# Substitutions in a nanobody directed at a cyanobacterial DUF488 protein

The site on this DUF488 domain-containing protein from Cyanobacteriota posed a mixed chemical problem. A helix displayed aromatic side chains among acidic and basic ones, while the neighbouring loops exposed backbone groups available for hydrogen bonding. A binder had to cover the nonpolar surface without stranding the polar groups around it.

Target sequence: MLTSYYAVTPPETPGAICISRGMPHRTRYRRYWPLAPGKWFKSVSRATYLSRYRTILDALDPERVWAELYELAAGAEPILLCFESPQGFCHRRLAARWLASNLGVTVPEGRLENGRRITVAPW

Starting nanobody (VHH) sequence: QVQLVESGGGLVQAGDSLRLSCAASGRTDSIIWMGWFRQAPGKERERVASIFVPNGRTDYADSVKGRFTISRDNAKRTLYLQMNTLKPEDTAVYYCAAVDRDSHFYWGQGTQVTVSS

A model of the two together, with the target as the first chain:
């Protein structure tokens, strides 16, 4: 399981999953709504964003989220997608750290090249 | 590396039971999640049942709840799927799957299950 962003992940990429509230214009990614931020995501301070997104995660079951993401990926490696580059603020990093801390796994930032994992950040 | 080998598939009648086995070998200590997937002709591969290895918690697709049971024998490193009250709609290739601590995904070769009416 990886995190990545739309600019480096075409819609046909196996295992590509949208976890943002929107997606790039005229694209169709598979979508996993439970990890999306609320409608407030553009209208709050970063501090309020972090607090509200933590509340979303606290209400989720990490083992069920894990199983559902692997099911949605239909046998491919899940790639959790937002808009921001790895240097930008994005909830995908918070989701990755939440899965890692609760399940004892790693969910790095990266991409697939020729079926190989290229890790950009360990989070 | 992890290797997965499924067995126990076959041709059965509707209402019959069947038990699938998946033997895991290699670096099995790193496995944190295992599951059974199935793929029917012309459909995408779907999760049937899964187990979170550290605590033994199970999860099932709605279509198999109450009929199928996933279990794991830690000593033998074997995953099982007990399939009761089989239906023609359960006809598929069944795959064993595992995920390790680095979140790498592993597949078995698959075993055919065919349920005739």
């Amino acid at each position: 399981m990886l995190t990545s962003y739309y600019a480096v992940t075409p819609p046909e990429t196996p295992g590509a999953i949208c976890i943002s509230r929107g997606m790039p214009h005229r694209t169709r990614y598979r979508r996993y709504w439970p990890l999306a931020p609320g409608k407030w995501f553009k209208s709050v301070s970063r501090a309020t964003y972090l607090s509200r997104y933590r509340t979303i995660l606290d209400a989720l079951d990490p083992e069920r989220v894990w199983a559902e993401l692997y099911e949605l990926a239909a046998g491919a490696e899940p790639i959790l997608l937002c808009f921001e580059s790895p240097q930008g603020f994005c909830h995908r990093r918070l989701a990755a750290r939440w899965l890692a801390s609760n399940l004892g796994v790693t969910v790095p930032e990266g991409r697939l090249e020729n079926g190989r994992r290229i890790t950009v950040a360990p989070w | 590396q992890v290797q997965l080998v499924e067995s126990g598939g076959g041709l059965v009648q509707a209402g019959d039971s069947l038990r699938l086995s998946c033997a895991a070998s290699g670096r099995t200590d790193s496995i944190i999640w295992m599951g059974w997937f199935r793929q029917a002709p012309g459909k995408e591969r779907e999760r049937v049942a899964s187990i979170f290895v550290p605590n033994g918690r199970t999860d099932y697709a709605d279509s198999v709840k109450g009929r199928f049971t996933i279990s794991r024998d830690n000593a033998k490193r074997t995953l099982y799927l007990q399939m009761n009250t089989l239906k023609p709609e359960d006809t598929a290739v069944y795959y064993c799957a595992a995920v390790d601590r680095d979140s790498h995904f592993y597949w078995g070769q698959g075993t055919q299950v065919t349920v005739s009416s």

All structures and effects on binding were a prediction model's estimates, presumably reasonable but never measured. Numbering ran sequentially along each chain and did not follow an antibody scheme. Target residues are identified as such, and all others belong to the nanobody.

In the starting model, all three complementarity-determining regions (CDRs) and part of the framework met the target. A script chose the substitutions, and each mutant was built from and compared with the running best, initially the starting design.

## Val99→Tyr

The Val99→Tyr mutant in CDR3 was expected to be a much weaker binder. Valine had rested against target Trp66 and Tyr70, the aromatic pair on the helix. With tyrosine, no reliable complex was predicted, possibly because a phenol ring could not fit where the compact valine had been.

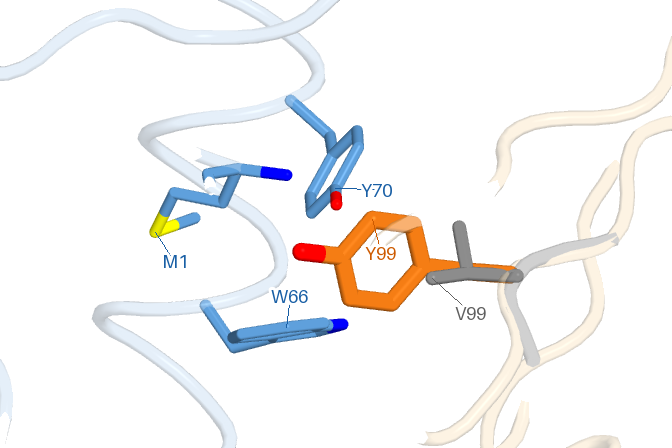
Val99→Tyr is overlaid on the earlier pose, with the old side chain in gray, the new one in orange and target Met1, Trp66 and Tyr70 in blue. Each close-up shows one of several predicted models, with close polar atoms joined by dashes; the discussion ignores those that don't recur across predictions.

## Ser103→Glu

Ser103→Glu in CDR3 was predicted to give a far weaker binder. The serine residue had nestled against target Met1 and Trp66, hydrogen bonding to the target's Met1 and Thr106 backbone and to target Arg117. The mutant could not be placed with confidence. Although glutamate might have paired with the arginine, it was probably too long for this niche.

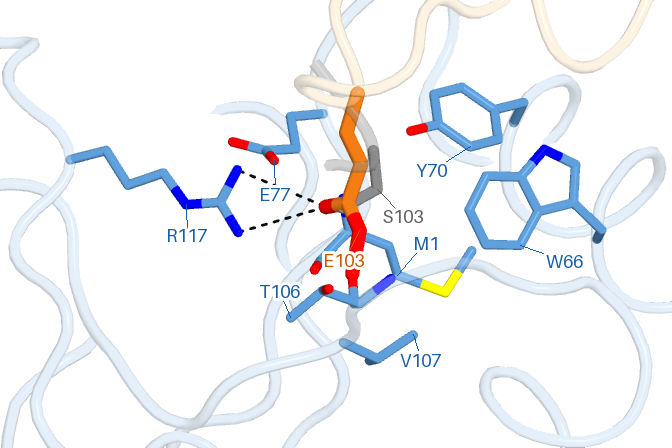
Ser103→Glu is shown among target Met1, Trp66, Glu77, Thr106 and Arg117.

## Asp102→Asn and His104→Asn

Together, Asp102→Asn and His104→Asn in CDR3 were expected to make a weaker binder. The Asp102 backbone had hydrogen bonded to target Arg117, and His104 had lain against that same arginine. Both asparagines only grazed the target, while Ser103 lost its packing with target Met1 and its own backbone's hydrogen bonds to target Met1 and Arg117. The loop appeared to have loosened, though neither substitution could be singled out.

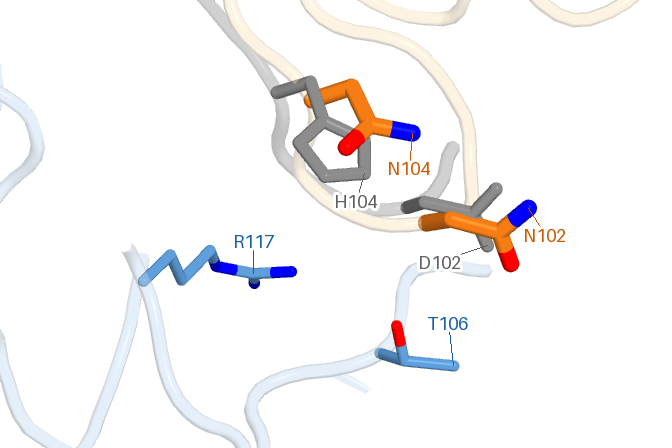
Asp102→Asn and His104→Asn appear beside target Thr106 and Arg117.

## Trp33→Ile and Arg101→Asn

A much weaker binder was expected from Trp33→Ile in CDR1 combined with Arg101→Asn in CDR3. Trp33 had packed against target Trp66 and Tyr70, and Arg101 had formed a main-chain hydrogen bond with the backbone of target Thr106. No dependable binding mode emerged. Since asparagine could in principle keep a backbone bond, loss of the indole was the likelier cause, but the two were not separated.

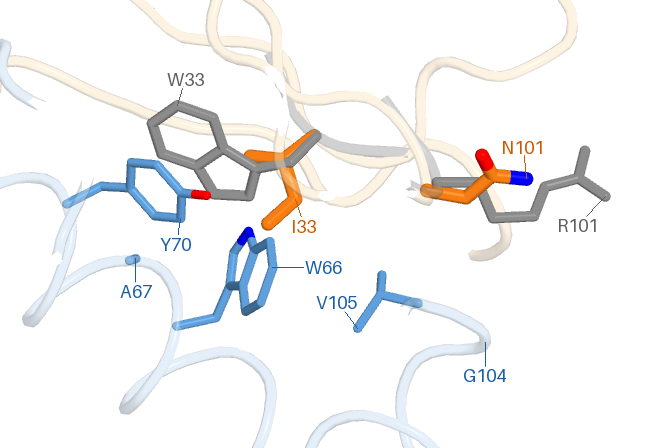
Trp33→Ile and Arg101→Asn are superimposed on the earlier pose near target Trp66, Tyr70, Gly104 and Val105.

## Ser103→Arg

With Ser103→Arg, the nanobody was expected to be a far weaker binder. Serine's close hydrogen bonds to the backbone of target Met1 and Thr106 gave way to an uncertain placement. Repulsion from target Arg117 may have contributed, but the similar result with glutamate pointed to size as a shared difficulty.

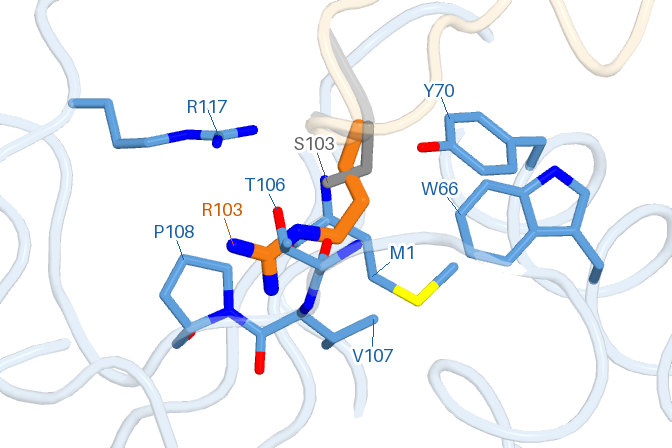
Ser103→Arg is laid onto the earlier pose among target Met1, Trp66, Thr106 and Arg117.

## Asp59→Asn

The CDR2 substitution Asp59→Asn was predicted to yield a much weaker binder. Aspartate had formed a salt bridge with target Arg64 on the helix, and the mutant had no trustworthy docked position. Because asparagine preserved the shape while removing the charge, the ion pair was probably important.

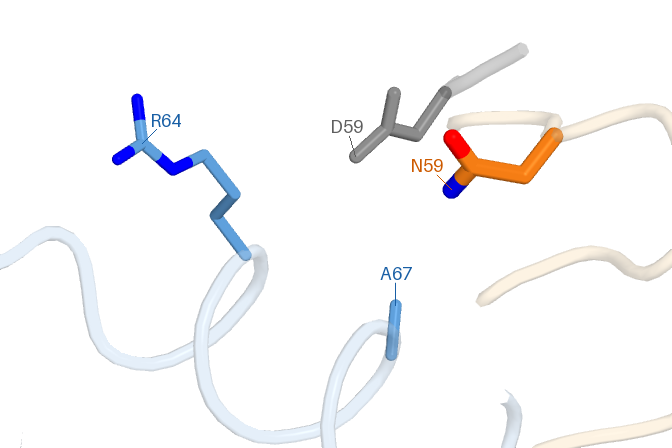
Asp59→Asn is shown with target Arg64 and Ala67.

## Arg57→Trp

The Arg57→Trp mutant in CDR2 was expected to be a much stronger binder and became the running best. Arginine had formed salt bridges with target Asp61 and Glu63, but had also sat close to the like charge of target Arg64. Tryptophan instead lay against target Glu63 and Arg64. Relieving the repulsion and covering the aliphatic stems of these side chains apparently outweighed the lost salt bridges.

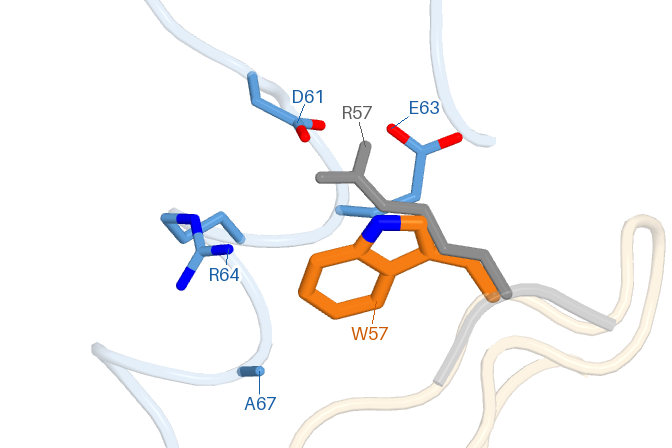
Arg57→Trp appears alongside target Asp61, Glu63, Arg64 and Ala67.

## Asp102→Glu and His104→Ile

Adding Asp102→Glu and His104→Ile in CDR3 was expected to give a stronger binder, and both were carried forward with Trp57. Position 102 kept its backbone hydrogen bond to target Arg117. His104 had both packed against and hydrogen bonded to that arginine in the running best, whereas isoleucine kept only the packing; the Ser103 backbone also lost its bond to it. A better nonpolar fit may have compensated, but the contacts did not clearly explain the gain or assign it to either substitution.

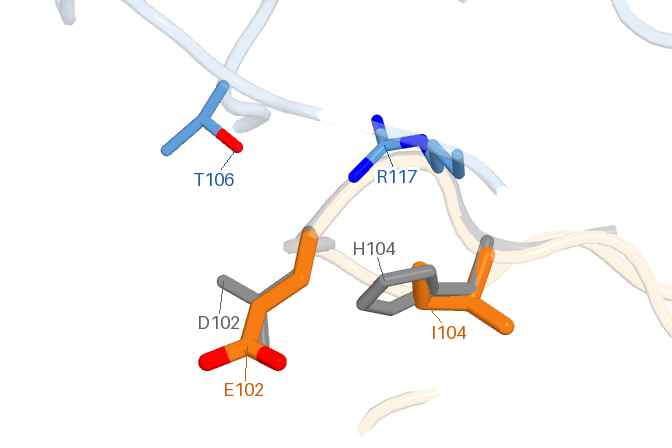
Asp102→Glu and His104→Ile are shown next to target Thr106 and Arg117.

## Trp33→Phe

Trp33→Phe in CDR1 was predicted to make a much weaker binder. Tryptophan had spanned target Trp66, Ala67 and Tyr70, while phenylalanine met target Trp66 and Leu103. Elsewhere, Trp57 gained contact with target Ala67, and Phe105 lost contact with target Ala76. The smaller ring evidently could not cover the same stretch of helix, suggesting that aromatic character alone was insufficient.

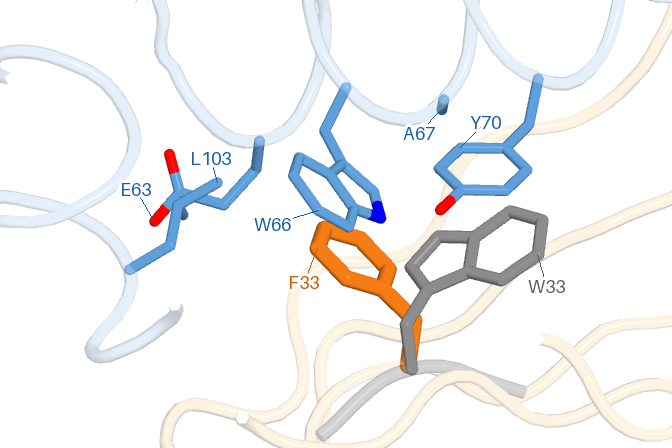
Trp33→Phe is shown against target Trp66, Ala67, Tyr70 and Leu103.

## Asp100→Ala

A far weaker binder was expected from Asp100→Ala in CDR3. Aspartate had only brushed target Val105, yet its replacement left no credible complex. The interface contacts did not explain this, although the carboxylate may have helped to hold the loop in shape.

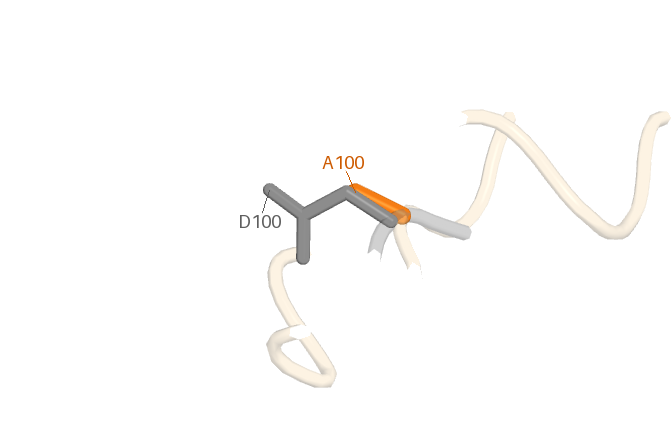
Asp100→Ala is shown with no target residue near enough to be drawn.

## Glu102→Asp and Ser103→Asn

The mutant carrying Glu102→Asp and Ser103→Asn was expected to be a much weaker binder. The Glu102 backbone had bonded to target Arg117, and Ser103 to the main chain of target Met1 and Thr106; the new arrangement was unresolved. Aspartate at 102 had been compatible with earlier complexes, so suspicion fell mainly on the larger side chain at 103.

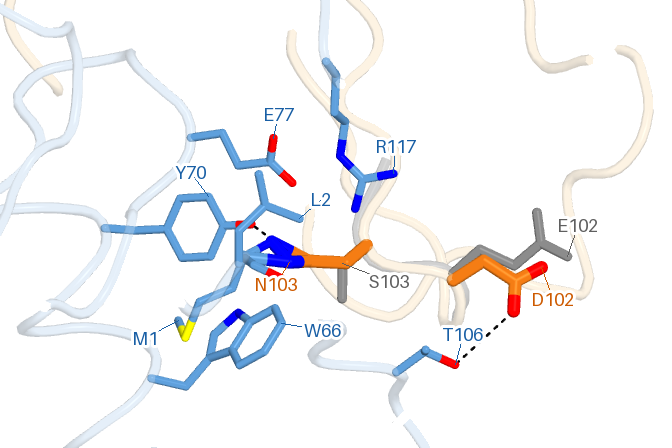
Glu102→Asp and Ser103→Asn appear among target Met1, Trp66, Thr106 and Arg117.

## Trp57→Phe

With Trp57→Phe in CDR2, the nanobody was expected to be about as strong a binder as before, and the running best kept tryptophan. Phenylalanine lay against target Glu63 and Arg64 just as the indole had. Either neutral aromatic ring therefore seemed adequate here, in contrast to position 33.

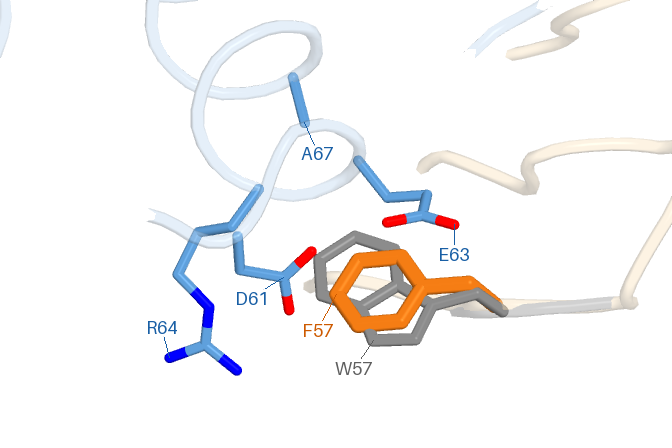
Trp57→Phe is shown beside target Asp61, Glu63, Arg64 and Ala67.

## Trp33→Ile and Phe105→His

Combining Trp33→Ile in CDR1 with Phe105→His in CDR3 was predicted to give a far weaker binder. Trp33 had covered target Trp66, Ala67 and Tyr70, and Phe105 had touched target Tyr70, Gly75 and Ala76. The mutant found no convincing position. Both substitutions plausibly reduced the nonpolar cover around target Tyr70, but their shares were unknown.

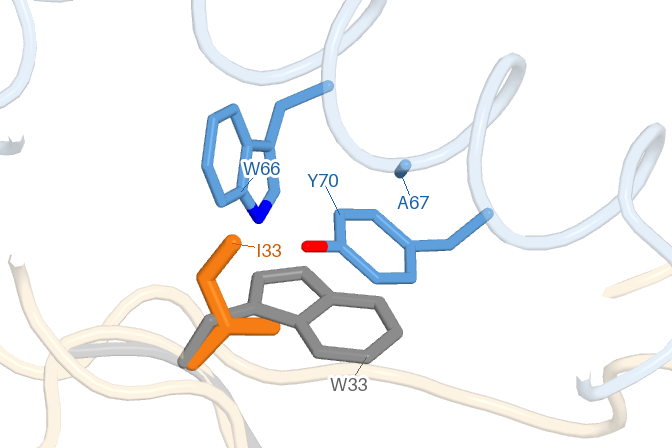
Trp33→Ile is overlaid on the earlier pose with target Trp66, Ala67 and Tyr70.

## Ser103→Ala

The Ser103→Ala mutant was expected to be a much weaker binder. Serine had hydrogen bonded to the backbone of target Met1 and Thr106, whereas alanine gave no reliable complex. As alanine was smaller, crowding was an unlikely explanation. Taken with the larger replacements, this suggested that the site required both a short side chain and its hydroxyl.

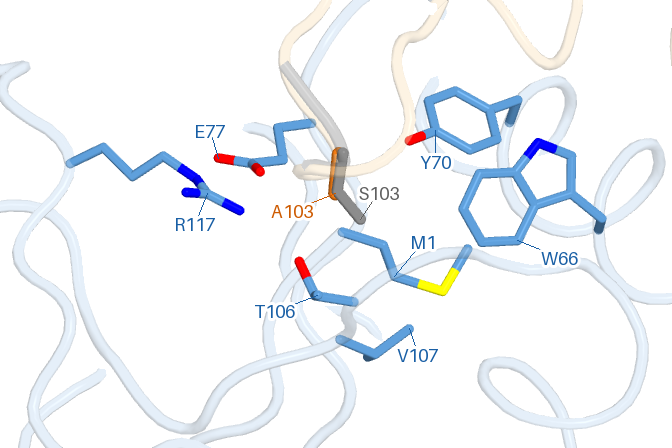
Ser103→Ala is superimposed on the earlier pose near target Met1, Trp66, Thr106 and Arg117.

## Ser50→Pro

Ser50→Pro in CDR2 was expected to produce a far weaker binder. Serine had made only glancing contact with target Ala67, so lost contacts hardly accounted for the mutant's uncertain placement. Proline, which lacks an amide hydrogen and restricts the backbone, may have distorted the base of the loop.

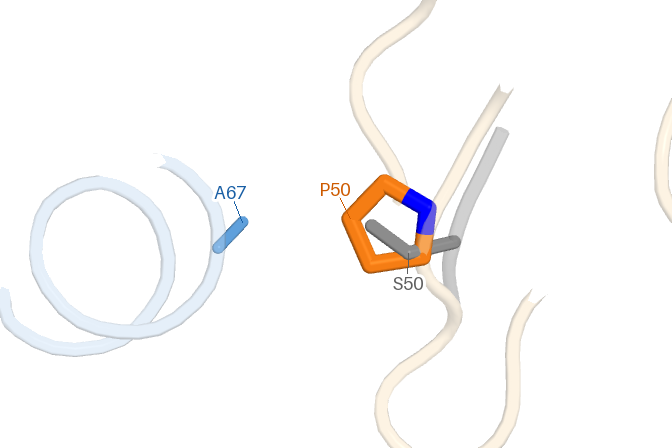
Ser50→Pro is laid onto the earlier pose beside target Ala67.

## Phe52→Asp and Arg101→Gln

A much weaker binder was predicted for Phe52→Asp in CDR2 together with Arg101→Gln in CDR3. Phe52 had rested on target Glu63 and Leu103, and Arg101 had hydrogen bonded to the backbone of target Gly104 and Thr106. No well-defined complex remained. Exchanging a nonpolar ring for a carboxylate near target Glu63 was plausibly costly, although the loss of arginine could also have mattered.

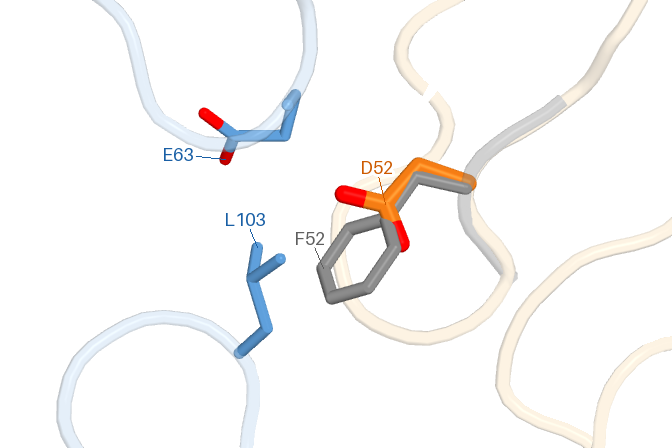
Phe52→Asp is overlaid on the earlier pose with target Glu63 and Leu103.

## Phe105→Leu

The CDR3 substitution Phe105→Leu was expected to make a stronger binder and entered the running best. Phenylalanine had contacted target Tyr70, Gly75 and Ala76, while leucine retained only target Tyr70. The contacts alone did not explain the gain. Leucine may have fitted the tyrosine more comfortably without pressing on the adjacent target loop.

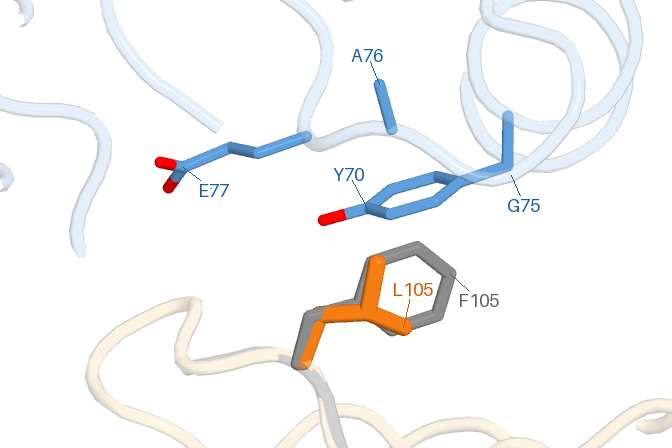
Phe105→Leu appears with target Tyr70, Gly75, Ala76 and Glu77.

## Trp33→Tyr and Val99→Trp

With Trp33→Tyr in CDR1 and Val99→Trp in CDR3, the nanobody was expected to be a far weaker binder. Both original residues had packed against target Trp66 and Tyr70, and the mutant could not be docked convincingly. The result resembled those for a smaller ring at 33 and a larger residue at 99, so either substitution might have sufficed.

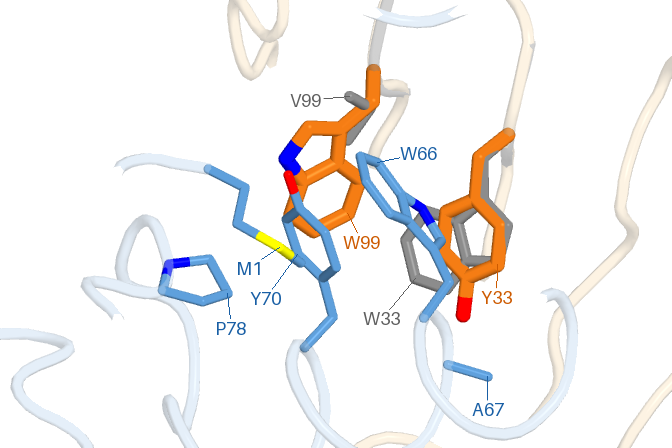
Trp33→Tyr and Val99→Trp are superimposed on the earlier pose near target Met1, Trp66, Ala67 and Tyr70.

## Ile32→Phe and Ser50→Ile

Ile32→Phe in CDR1 paired with Ser50→Ile in CDR2 was predicted to yield a much weaker binder. Ile32 had leaned on target Trp66, and Ser50 had scarcely reached target Ala67. The mutant's binding mode was undetermined. Added bulk at either position may have crowded the helix or disturbed the nanobody's own loops.

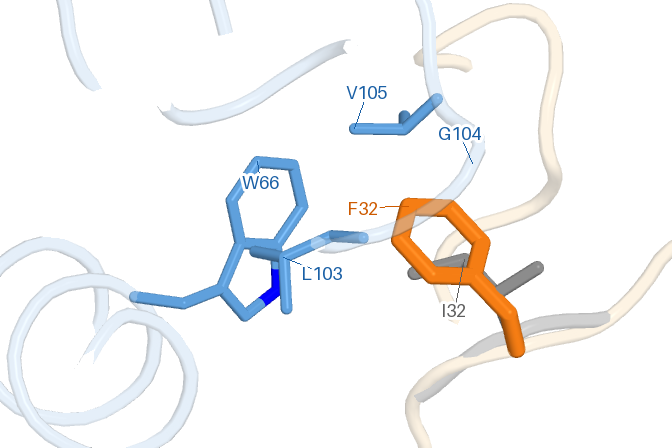
Ile32→Phe is laid onto the earlier pose among target Trp66, Leu103, Gly104 and Val105.

## The resulting design

The overall best design carried Arg57→Trp, Asp102→Glu, His104→Ile and Phe105→Leu. It was expected to be a much stronger binder than the starting nanobody, and its interface was predicted with confidence.

Final sequence: QVQLVESGGGLVQAGDSLRLSCAASGRTDSIIWMGWFRQAPGKERERVASIFVPNGWTDYADSVKGRFTISRDNAKRTLYLQMNTLKPEDTAVYYCAAVDRESILYWGQGTQVTVSS

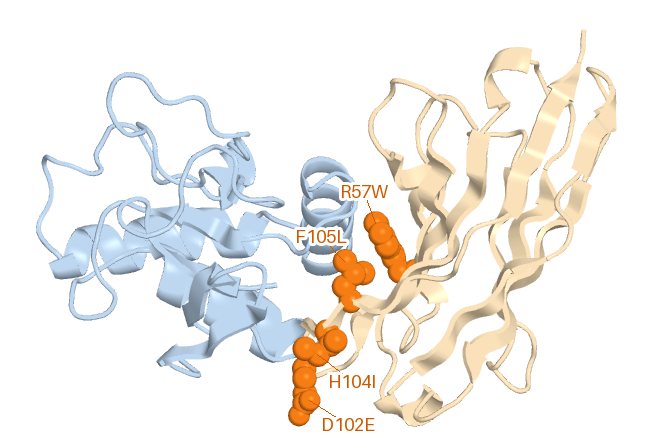
The whole final complex is shown with the target in pale blue, the nanobody in pale orange and the side chains that differ from the start as orange spheres.

## What the predictions favored at this site

The predictions favored a closely sized nonpolar surface over target Trp66 and Tyr70, with tryptophan at 33, a compact valine at 99 and leucine at 105. Along the charged part of the helix, they favored a neutral aromatic ring at 57 and a negative charge at 59, opposite target Arg64. Ile32 and Phe52 added packing, although neither was varied alone.

In CDR3, serine was preferred at 103 over every replacement tried, apparently because its small hydroxyl side chain suited the target backbone at Met1 and Thr106. Glu102 and Ile104 were favored as a pair near target Arg117. Framework residues Phe37, Glu44, Arg47 and Trp107, along with Asn55 in CDR2, also contacted the target in the final model, but their importance was untested.

The predictions argued against shrinking Trp33, enlarging Val99, neutralizing Asp59, replacing Ser103 or keeping a positive charge at 57 beside target Arg64. They also favored leaving Ser50 and Asp100 in place, since slight contact with the target did not make a residue safe to change.